The target was an AraC-type DNA-binding domain-containing protein from Eubacteriales.

Target sequence: MMMYDDFIRRVHKHRTNPNLSMQIQKCVDYIEMNLDKKIVAEDLAALVGYTEYYLTHKFKEETGLSVTNYVKFAKVERAKVLLKSTPFSVREISEQLGFSTRNYFSAVFQQVTGKTPMEFRET

Starting nanobody, numbered sequentially along the chain: QVKLQESGGGLVQPGESLTLSCAVSVRISGLYYVGWYRQAPGKQREMVASITRSGGTYYLDSVKGRFTVSRDNTKNTVKLQMNSLKPEDTAIYYCNALKLRLFSVTHYWGQGTQVTVSS

Co-folded model of the target and the binder:
Amino acid sequence: MMMYDDFIRRVHKHRTNPNLSMQIQKCVDYIEMNLDKKIVAEDLAALVGYTEYYLTHKFKEETGLSVTNYVKFAKVERAKVLLKSTPFSVREISEQLGFSTRNYFSAVFQQVTGKTPMEFRET
Amino acid sequence: QVKLQESGGGLVQPGESLTLSCAVSVRISGLYYVGWYRQAPGKQREMVASITRSGGTYYLDSVKGRFTVSRDNTKNTVKLQMNSLKPEDTAIYYCNALKLRLFSVTHYWGQGTQVTVSS
């Protein structure tokens, strides 16, 4: 929960006052446009011509989060929006966000927000 | 900023077909989905069909197998093929698009086109 709040704060800061290097900004843009897919550090490293080791260090240095946690929190944030703004089922949202199963999506969502997707929709 | 213009509505007999079209003023690839809602008198507006940026489709249960949503990214249009129309399909049909950023959502709506299936 505290790490997720930090994600929200950092993402808002970078979107309004971007201090990201061109390479890390390209990674963040890629993540936002491709949340329907499984995203791993290797993909981002290839995108910007870095080794995976250098990317993971640079990404965390500039964003404050690991690639894994950044992607996880970004998917959860989009899930929250979809749950409130569309009639899509939990299963449909999990598929749209590139989760392998609905159960895994629900577990991740609950881990981050403290609620199941259905509980969140009802609030 | 995003403008949606529907066409193709009209009056038809039960069992007939109609094709609705929605012209979109921006690249469809920049939108999370484009789709169709409908609203019958005295009822809530409901999503009928949509197609996401990645090509995934959604259909309301009562229209599955009868309606098909499709898009043409070159012409910036989204179409709803409505087959085997029934009187309960009578409604105003609205083109709808969703633009998603990480923390914000914007719905865009067309003016609507009337579909009437005589009883």

All structures and binding outcomes here were computed, and none was measured experimentally.

## Trial 1: S54D

The effect of S54D on predicted binding was roughly neutral. Ser54, in the binder's CDR2, had only grazed target Asp36, and the new aspartate put a negative charge near that acidic residue. Any repulsion was apparently too peripheral to matter much. The starting design remained the current lead.

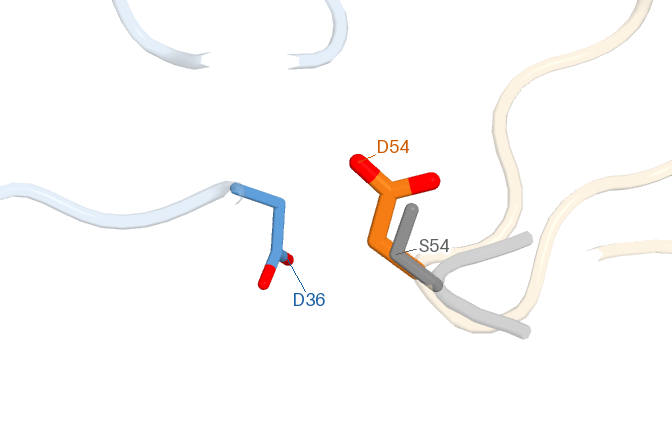
S54D beside target Asp36, with the old side chain in gray, the new one in orange and the target in blue. These views use one predicted model apiece and draw its polar contacts as dashes; the text counts only contacts that most of the models share.

## Trial 2: Y33F

Y33F was worth a look, because it impaired predicted binding. Tyr33 in CDR1 had rested against target Phe88, whereas the variant could not be placed reliably on the target. Phenylalanine kept the ring and lacked only the hydroxyl, which suggested that a polar group mattered here. The mutation was dropped.

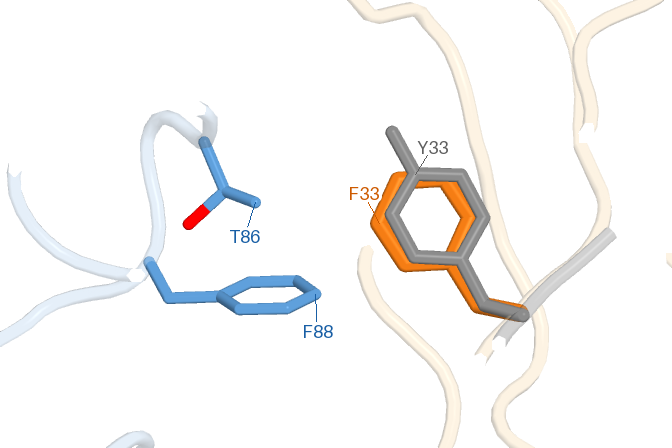
Y33F with target Thr86 and Phe88.

## Trial 3: Y58F

The Y58F variant showed essentially unchanged binding in the prediction. Tyr58 in CDR2 had lain against target Phe88 and Glu92, and phenylalanine retained the Phe88 contact. In this design, the ring seemed to supply most of what the position offered. The current lead kept its tyrosine.

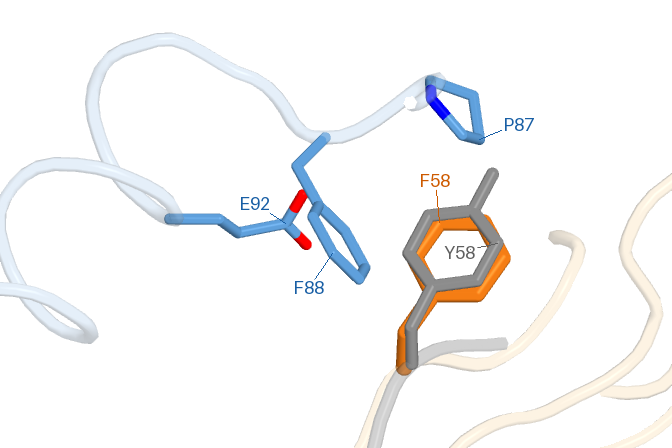
Y58F with target Pro87, Phe88 and Glu92.

## Trial 4: L98Q

For the L98Q variant, binding was predicted to deteriorate. Leu98 in CDR3 had made only glancing contact with target Leu82 and Thr86, and the more polar glutamine left the binder's placement uncertain. Such light contacts did not explain the loss. Leu98 was retained.

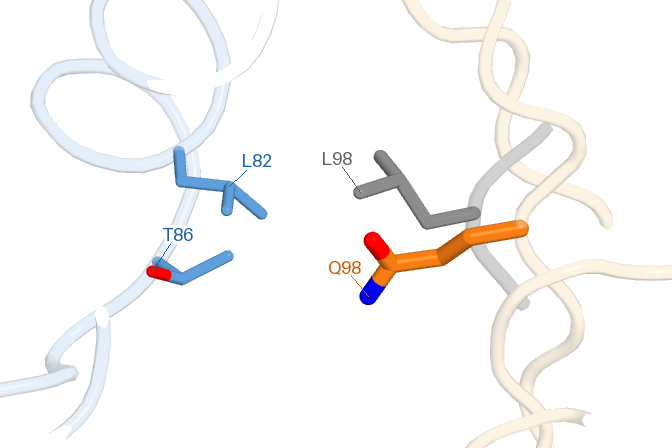
L98Q with target Leu82 and Thr86.

## Trial 5: Y58M

The effect of Y58M on modelled binding was detrimental. A flexible methionine replaced the CDR2 ring that had met target Phe88 and Glu92, and no dependable complex emerged. Since phenylalanine had been tolerated, the position probably needed a flat aromatic surface more than hydrophobicity alone. The current lead was unchanged.

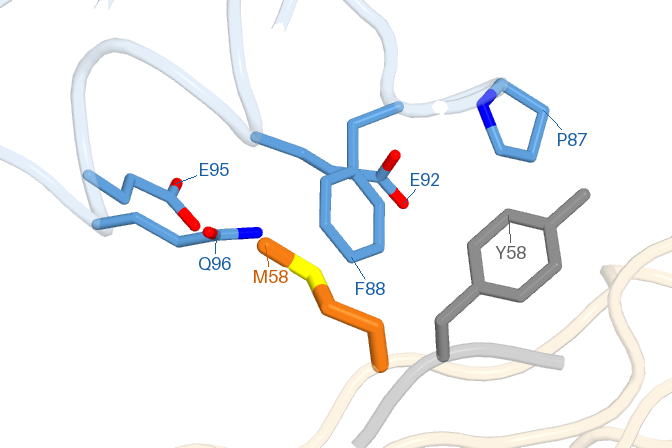
Y58M with target residues including Phe88, Glu92 and Gln96.

## Trial 6: Y33H

Y33H merited attention, because it greatly improved predicted binding. Histidine preserved this CDR1 position's contact with target Phe88 and added a hydrogen bond to target Gln96. A compact ring with polar nitrogens could plausibly serve both neighbors better than tyrosine, while phenylalanine had no polar group to offer.

The surrounding interface also shifted. Binder Ser50 came against target Phe88, and binder Arg53 gained packing with target Met33 and a hydrogen bond to the Glu32 backbone. In exchange, binder Tyr32 and Leu100 lost contact with target Leu82, and Tyr32 gave up its own bond to Gln96. The Y33H design became the current lead.

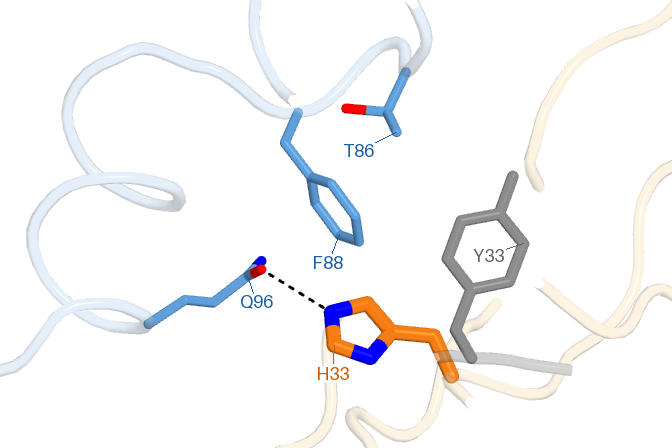
Y33H with target Thr86, Phe88 and Gln96.

## Trial 7: R53S

The R53S variant showed reduced binding in the model. Arg53 in CDR2 had hydrogen-bonded to the backbone of target Glu32 and Met33 and leaned on Met33, despite the nearby positive charge of target Arg78. Serine, presumably too short, held no consistent contact. Neither removing the like charge nor a new contact between binder Leu31 and Met33 made up the difference, so Arg53 stayed.

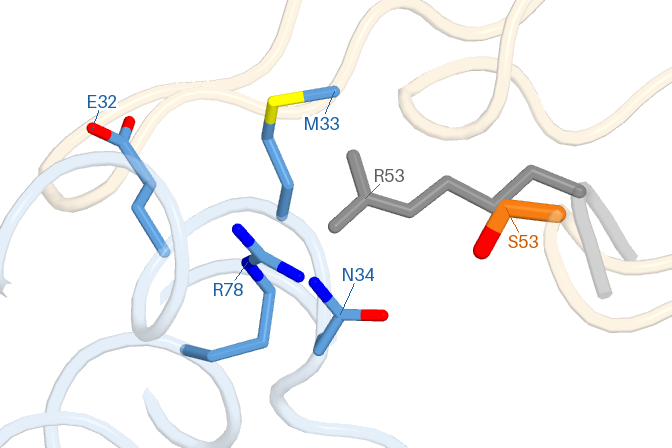
R53S with target Glu32, Met33, Asn34 and Arg78.

## Trial 8: L102Y

For the L102Y variant, predicted binding deteriorated sharply. Leu102 in CDR3 had nestled against Ala74 and Glu77 on a target helix, while its backbone hydrogen-bonded to target Glu32. With tyrosine there was no trustworthy binding arrangement, possibly because the larger ring could not fit without displacing that backbone. The mutation was discarded.

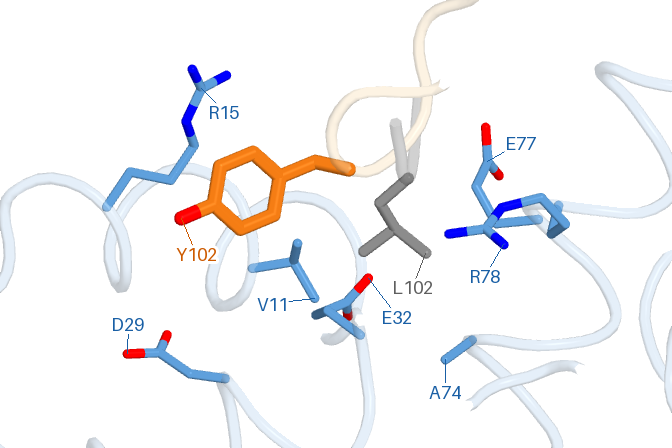
L102Y with target residues including Glu32, Ala74 and Glu77.

## Trial 9: G30I

The effect of G30I on computed binding was strongly detrimental. Gly30 in CDR1 had merely brushed target Met33, and the variant's position on the target was unresolved. That faint contact did not account for the result, though a branched side chain may have restricted a loop shape that glycine allowed. Gly30 was kept.

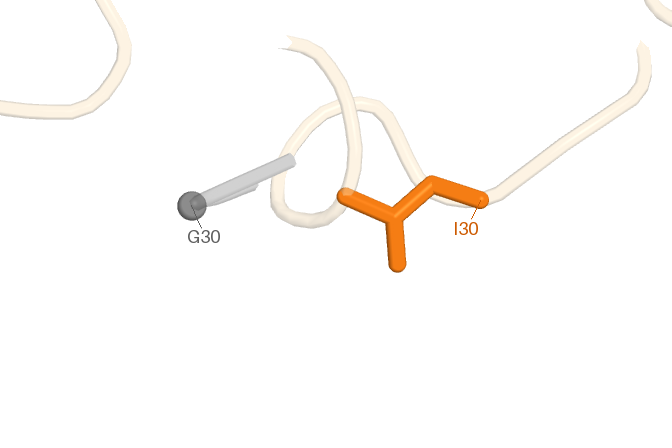
G30I, with the variant laid onto the earlier design's pose and no target residue close enough to draw.

## Trial 10: R53Y

R53Y was worth noting, because it severely impaired predicted binding. Arginine had linked CDR2 to target Glu32 and Met33, but the tyrosine variant could not be positioned with confidence. Size alone seemed insufficient, as a rigid ring would struggle to reproduce arginine's flexible reach toward the target backbone. The current lead stood.

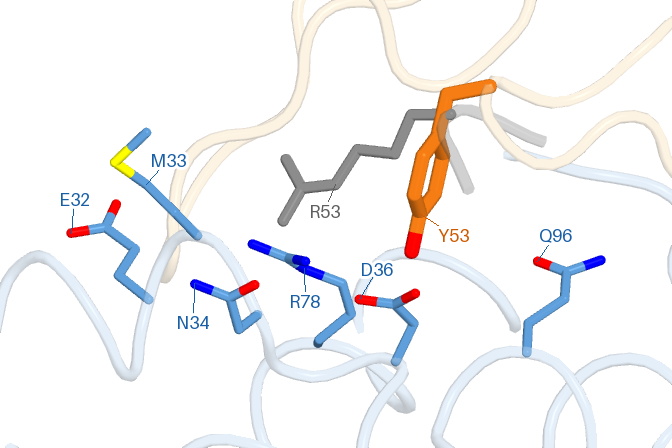
R53Y with target residues including Glu32, Met33 and Arg78.

## Trial 11: F103G

The F103G variant showed greatly reduced binding in the prediction. Phe103 in CDR3 had covered Ile8, Val11 and Glu77 on the target's helices, and glycine yielded no reliable complex. Losing the ring's hydrophobic surface was the likely cause, perhaps compounded by a looser loop. Phe103 was retained.

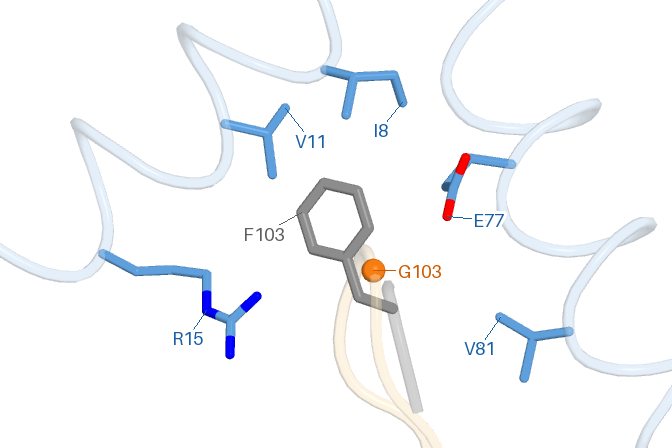
F103G with target residues including Ile8, Val11 and Glu77.

## Trial 12: R53Q

For the R53Q variant, binding was expected to weaken substantially. The CDR2 contacts with target Glu32 and Met33 gave way to an uncertain placement of the binder. Glutamine could donate hydrogen bonds, but it was shorter than arginine and uncharged. Together with serine and tyrosine, it pointed to a need for arginine's particular length and guanidinium group. Arg53 stayed.

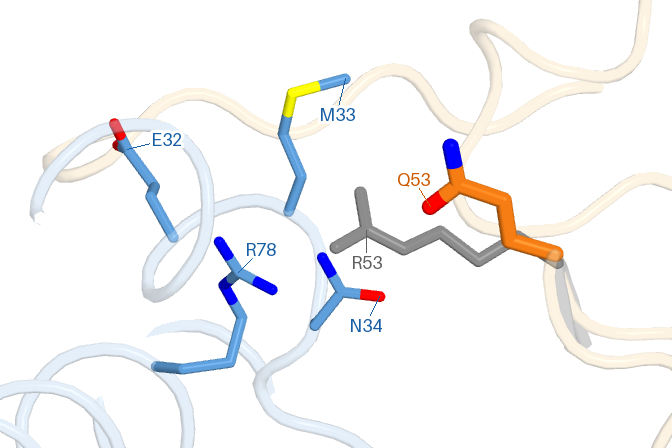
R53Q with target Glu32, Met33, Asn34 and Arg78.

## Trial 13: L102H

The effect of L102H on predicted binding was highly detrimental. Histidine replaced the CDR3 leucine that had fitted against target Ala74 and Glu77, and no convincing bound structure resulted. Both histidine and tyrosine had brought a flat, partly polar side chain, so the site appeared to prefer an aliphatic one. Leu102 was kept.

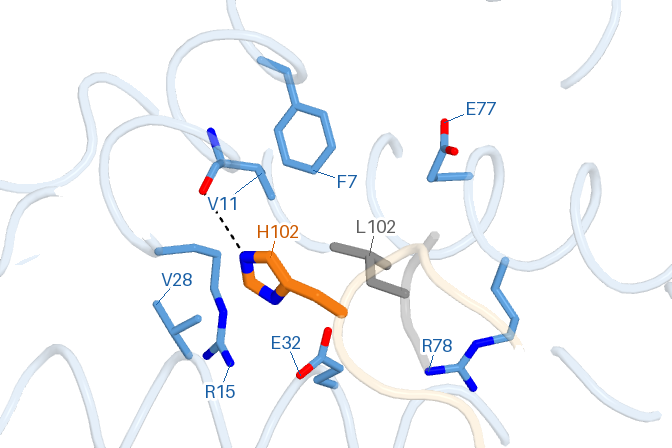
L102H with target residues including Val11, Glu32 and Glu77.

## Trial 14: Y58F

Y58F was worth a second look, because on the Y33H background it impaired modelled binding. Binder Tyr58 now lay against target Phe88, Glu92 and Gln96 and hydrogen-bonded to Glu95. Phenylalanine preserved the packing but lost the bond. The hydroxyl had acquired a partner since trial 3, which probably explained why a once neutral mutation now carried a cost. It was not adopted.

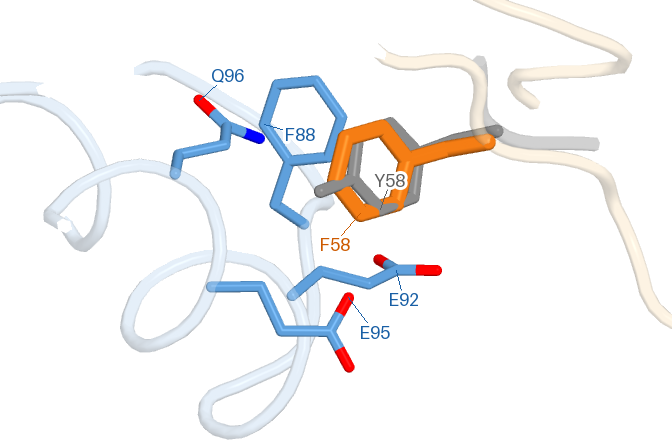
Y58F with target Phe88, Glu92, Glu95 and Gln96.

## Trial 15: G56R

The G56R variant showed improved binding in the prediction. Gly56 in CDR2 had made no lasting contact, whereas arginine just reached target Glu95. Binder Tyr58 also gained a hydrogen bond to the backbone of target Glu92. A positive charge may have suited this acidic stretch of helix, although the direct contact was slight. G56R joined Y33H in the current lead.

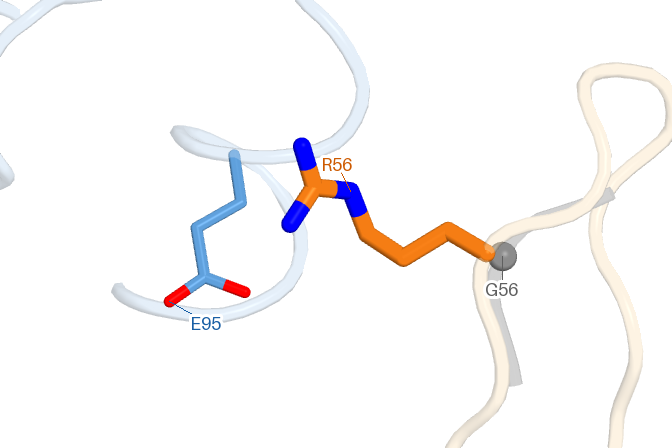
G56R with target Glu95.

## Trial 16: V105A

For the V105A variant, binding was predicted to improve. Val105 in CDR3 had pressed against target Val81, while alanine only skimmed Val81 and Ser85. Binder Leu100 regained its packing with target Leu82, but hydrogen bonds were lost from binder Ser54 to target Asp36 and from binder Tyr58 to the target's Glu92 backbone. The smaller side chain may have let the loop settle better, though these mixed changes did not clearly explain the gain. V105A was carried into the current lead.

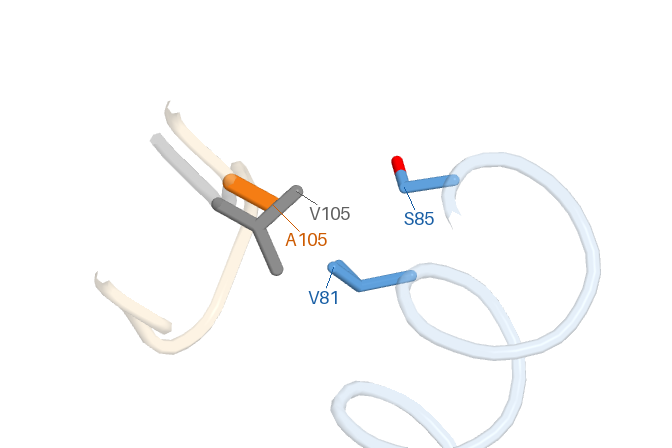
V105A with target Val81 and Ser85.

## Trial 17: G30I

The effect of G30I on the updated lead's predicted binding was detrimental. Gly30's light touch on target Met33 disappeared, and isoleucine found no stable partner. Binder Tyr32 recovered its contacts with target Leu82 and Gln96. However, binder His33 lost its bond to Gln96, Ser50 its packing with target Phe88, and Arg53 its bond to the target's Glu32 backbone. This reversed much of the rearrangement seen with Y33H, suggesting that glycine helped CDR1 support it. The mutation was dropped.

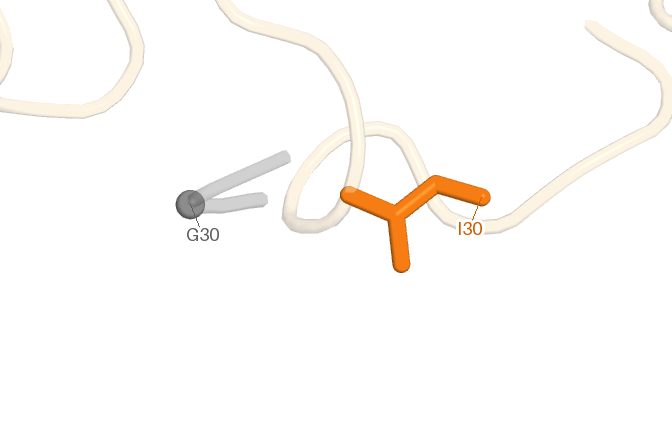
G30I, with the old binder laid onto the new pose and no target residue close enough to draw.

## Final design

The best design carried Y33H, G56R and V105A. Its interface was modelled with confidence, and its predicted binding was far better than that of the starting nanobody.

Final sequence: QVKLQESGGGLVQPGESLTLSCAVSVRISGLYHVGWYRQAPGKQREMVASITRSGRTYYLDSVKGRFTVSRDNTKNTVKLQMNSLKPEDTAIYYCNALKLRLFSATHYWGQGTQVTVSS

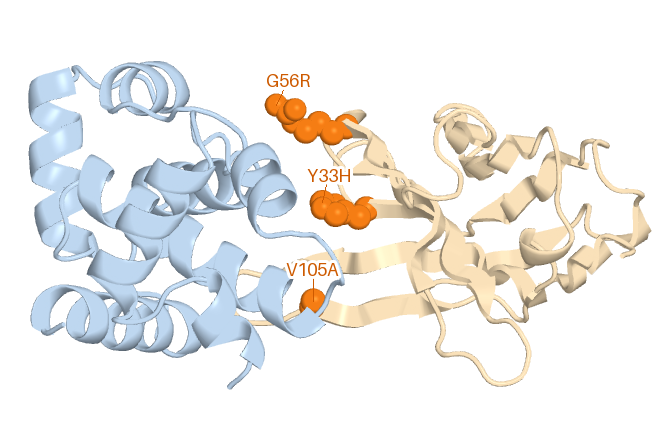
The whole final complex, with the target pale blue, the binder pale orange and the side chains that differ from the start as orange spheres.

## What the predictions favored

Around target Phe88 and the following helix, the predictions favored rings that could both pack and hydrogen-bond: binder His33 bonding to Gln96, and Tyr58 to Glu95. Binder Ser50 and framework Met47 added packing on Phe88, and arginine was preferred to glycine at binder position 56, near Glu95. At target Glu32 and Met33, binder Arg53 outperformed every replacement tried, despite the neighboring like charge.

In CDR3, they favored hydrophobic side chains of suitable shape: Leu102 against target Ala74 and Glu77, Phe103 over target Ile8, Val11, Arg15 and Glu77, and a small alanine at 105. Binder Leu100 met target Arg78 and Leu82, and binder His107 bonded to the target's Ser85 backbone, though neither was varied.

The binder changes they disfavored were phenylalanine at 33, polar rings at 102, glutamine at 98, isoleucine at 30, and removal of the ring at 58 or 103. Once the Tyr58 hydroxyl had a partner, they favored keeping that as well.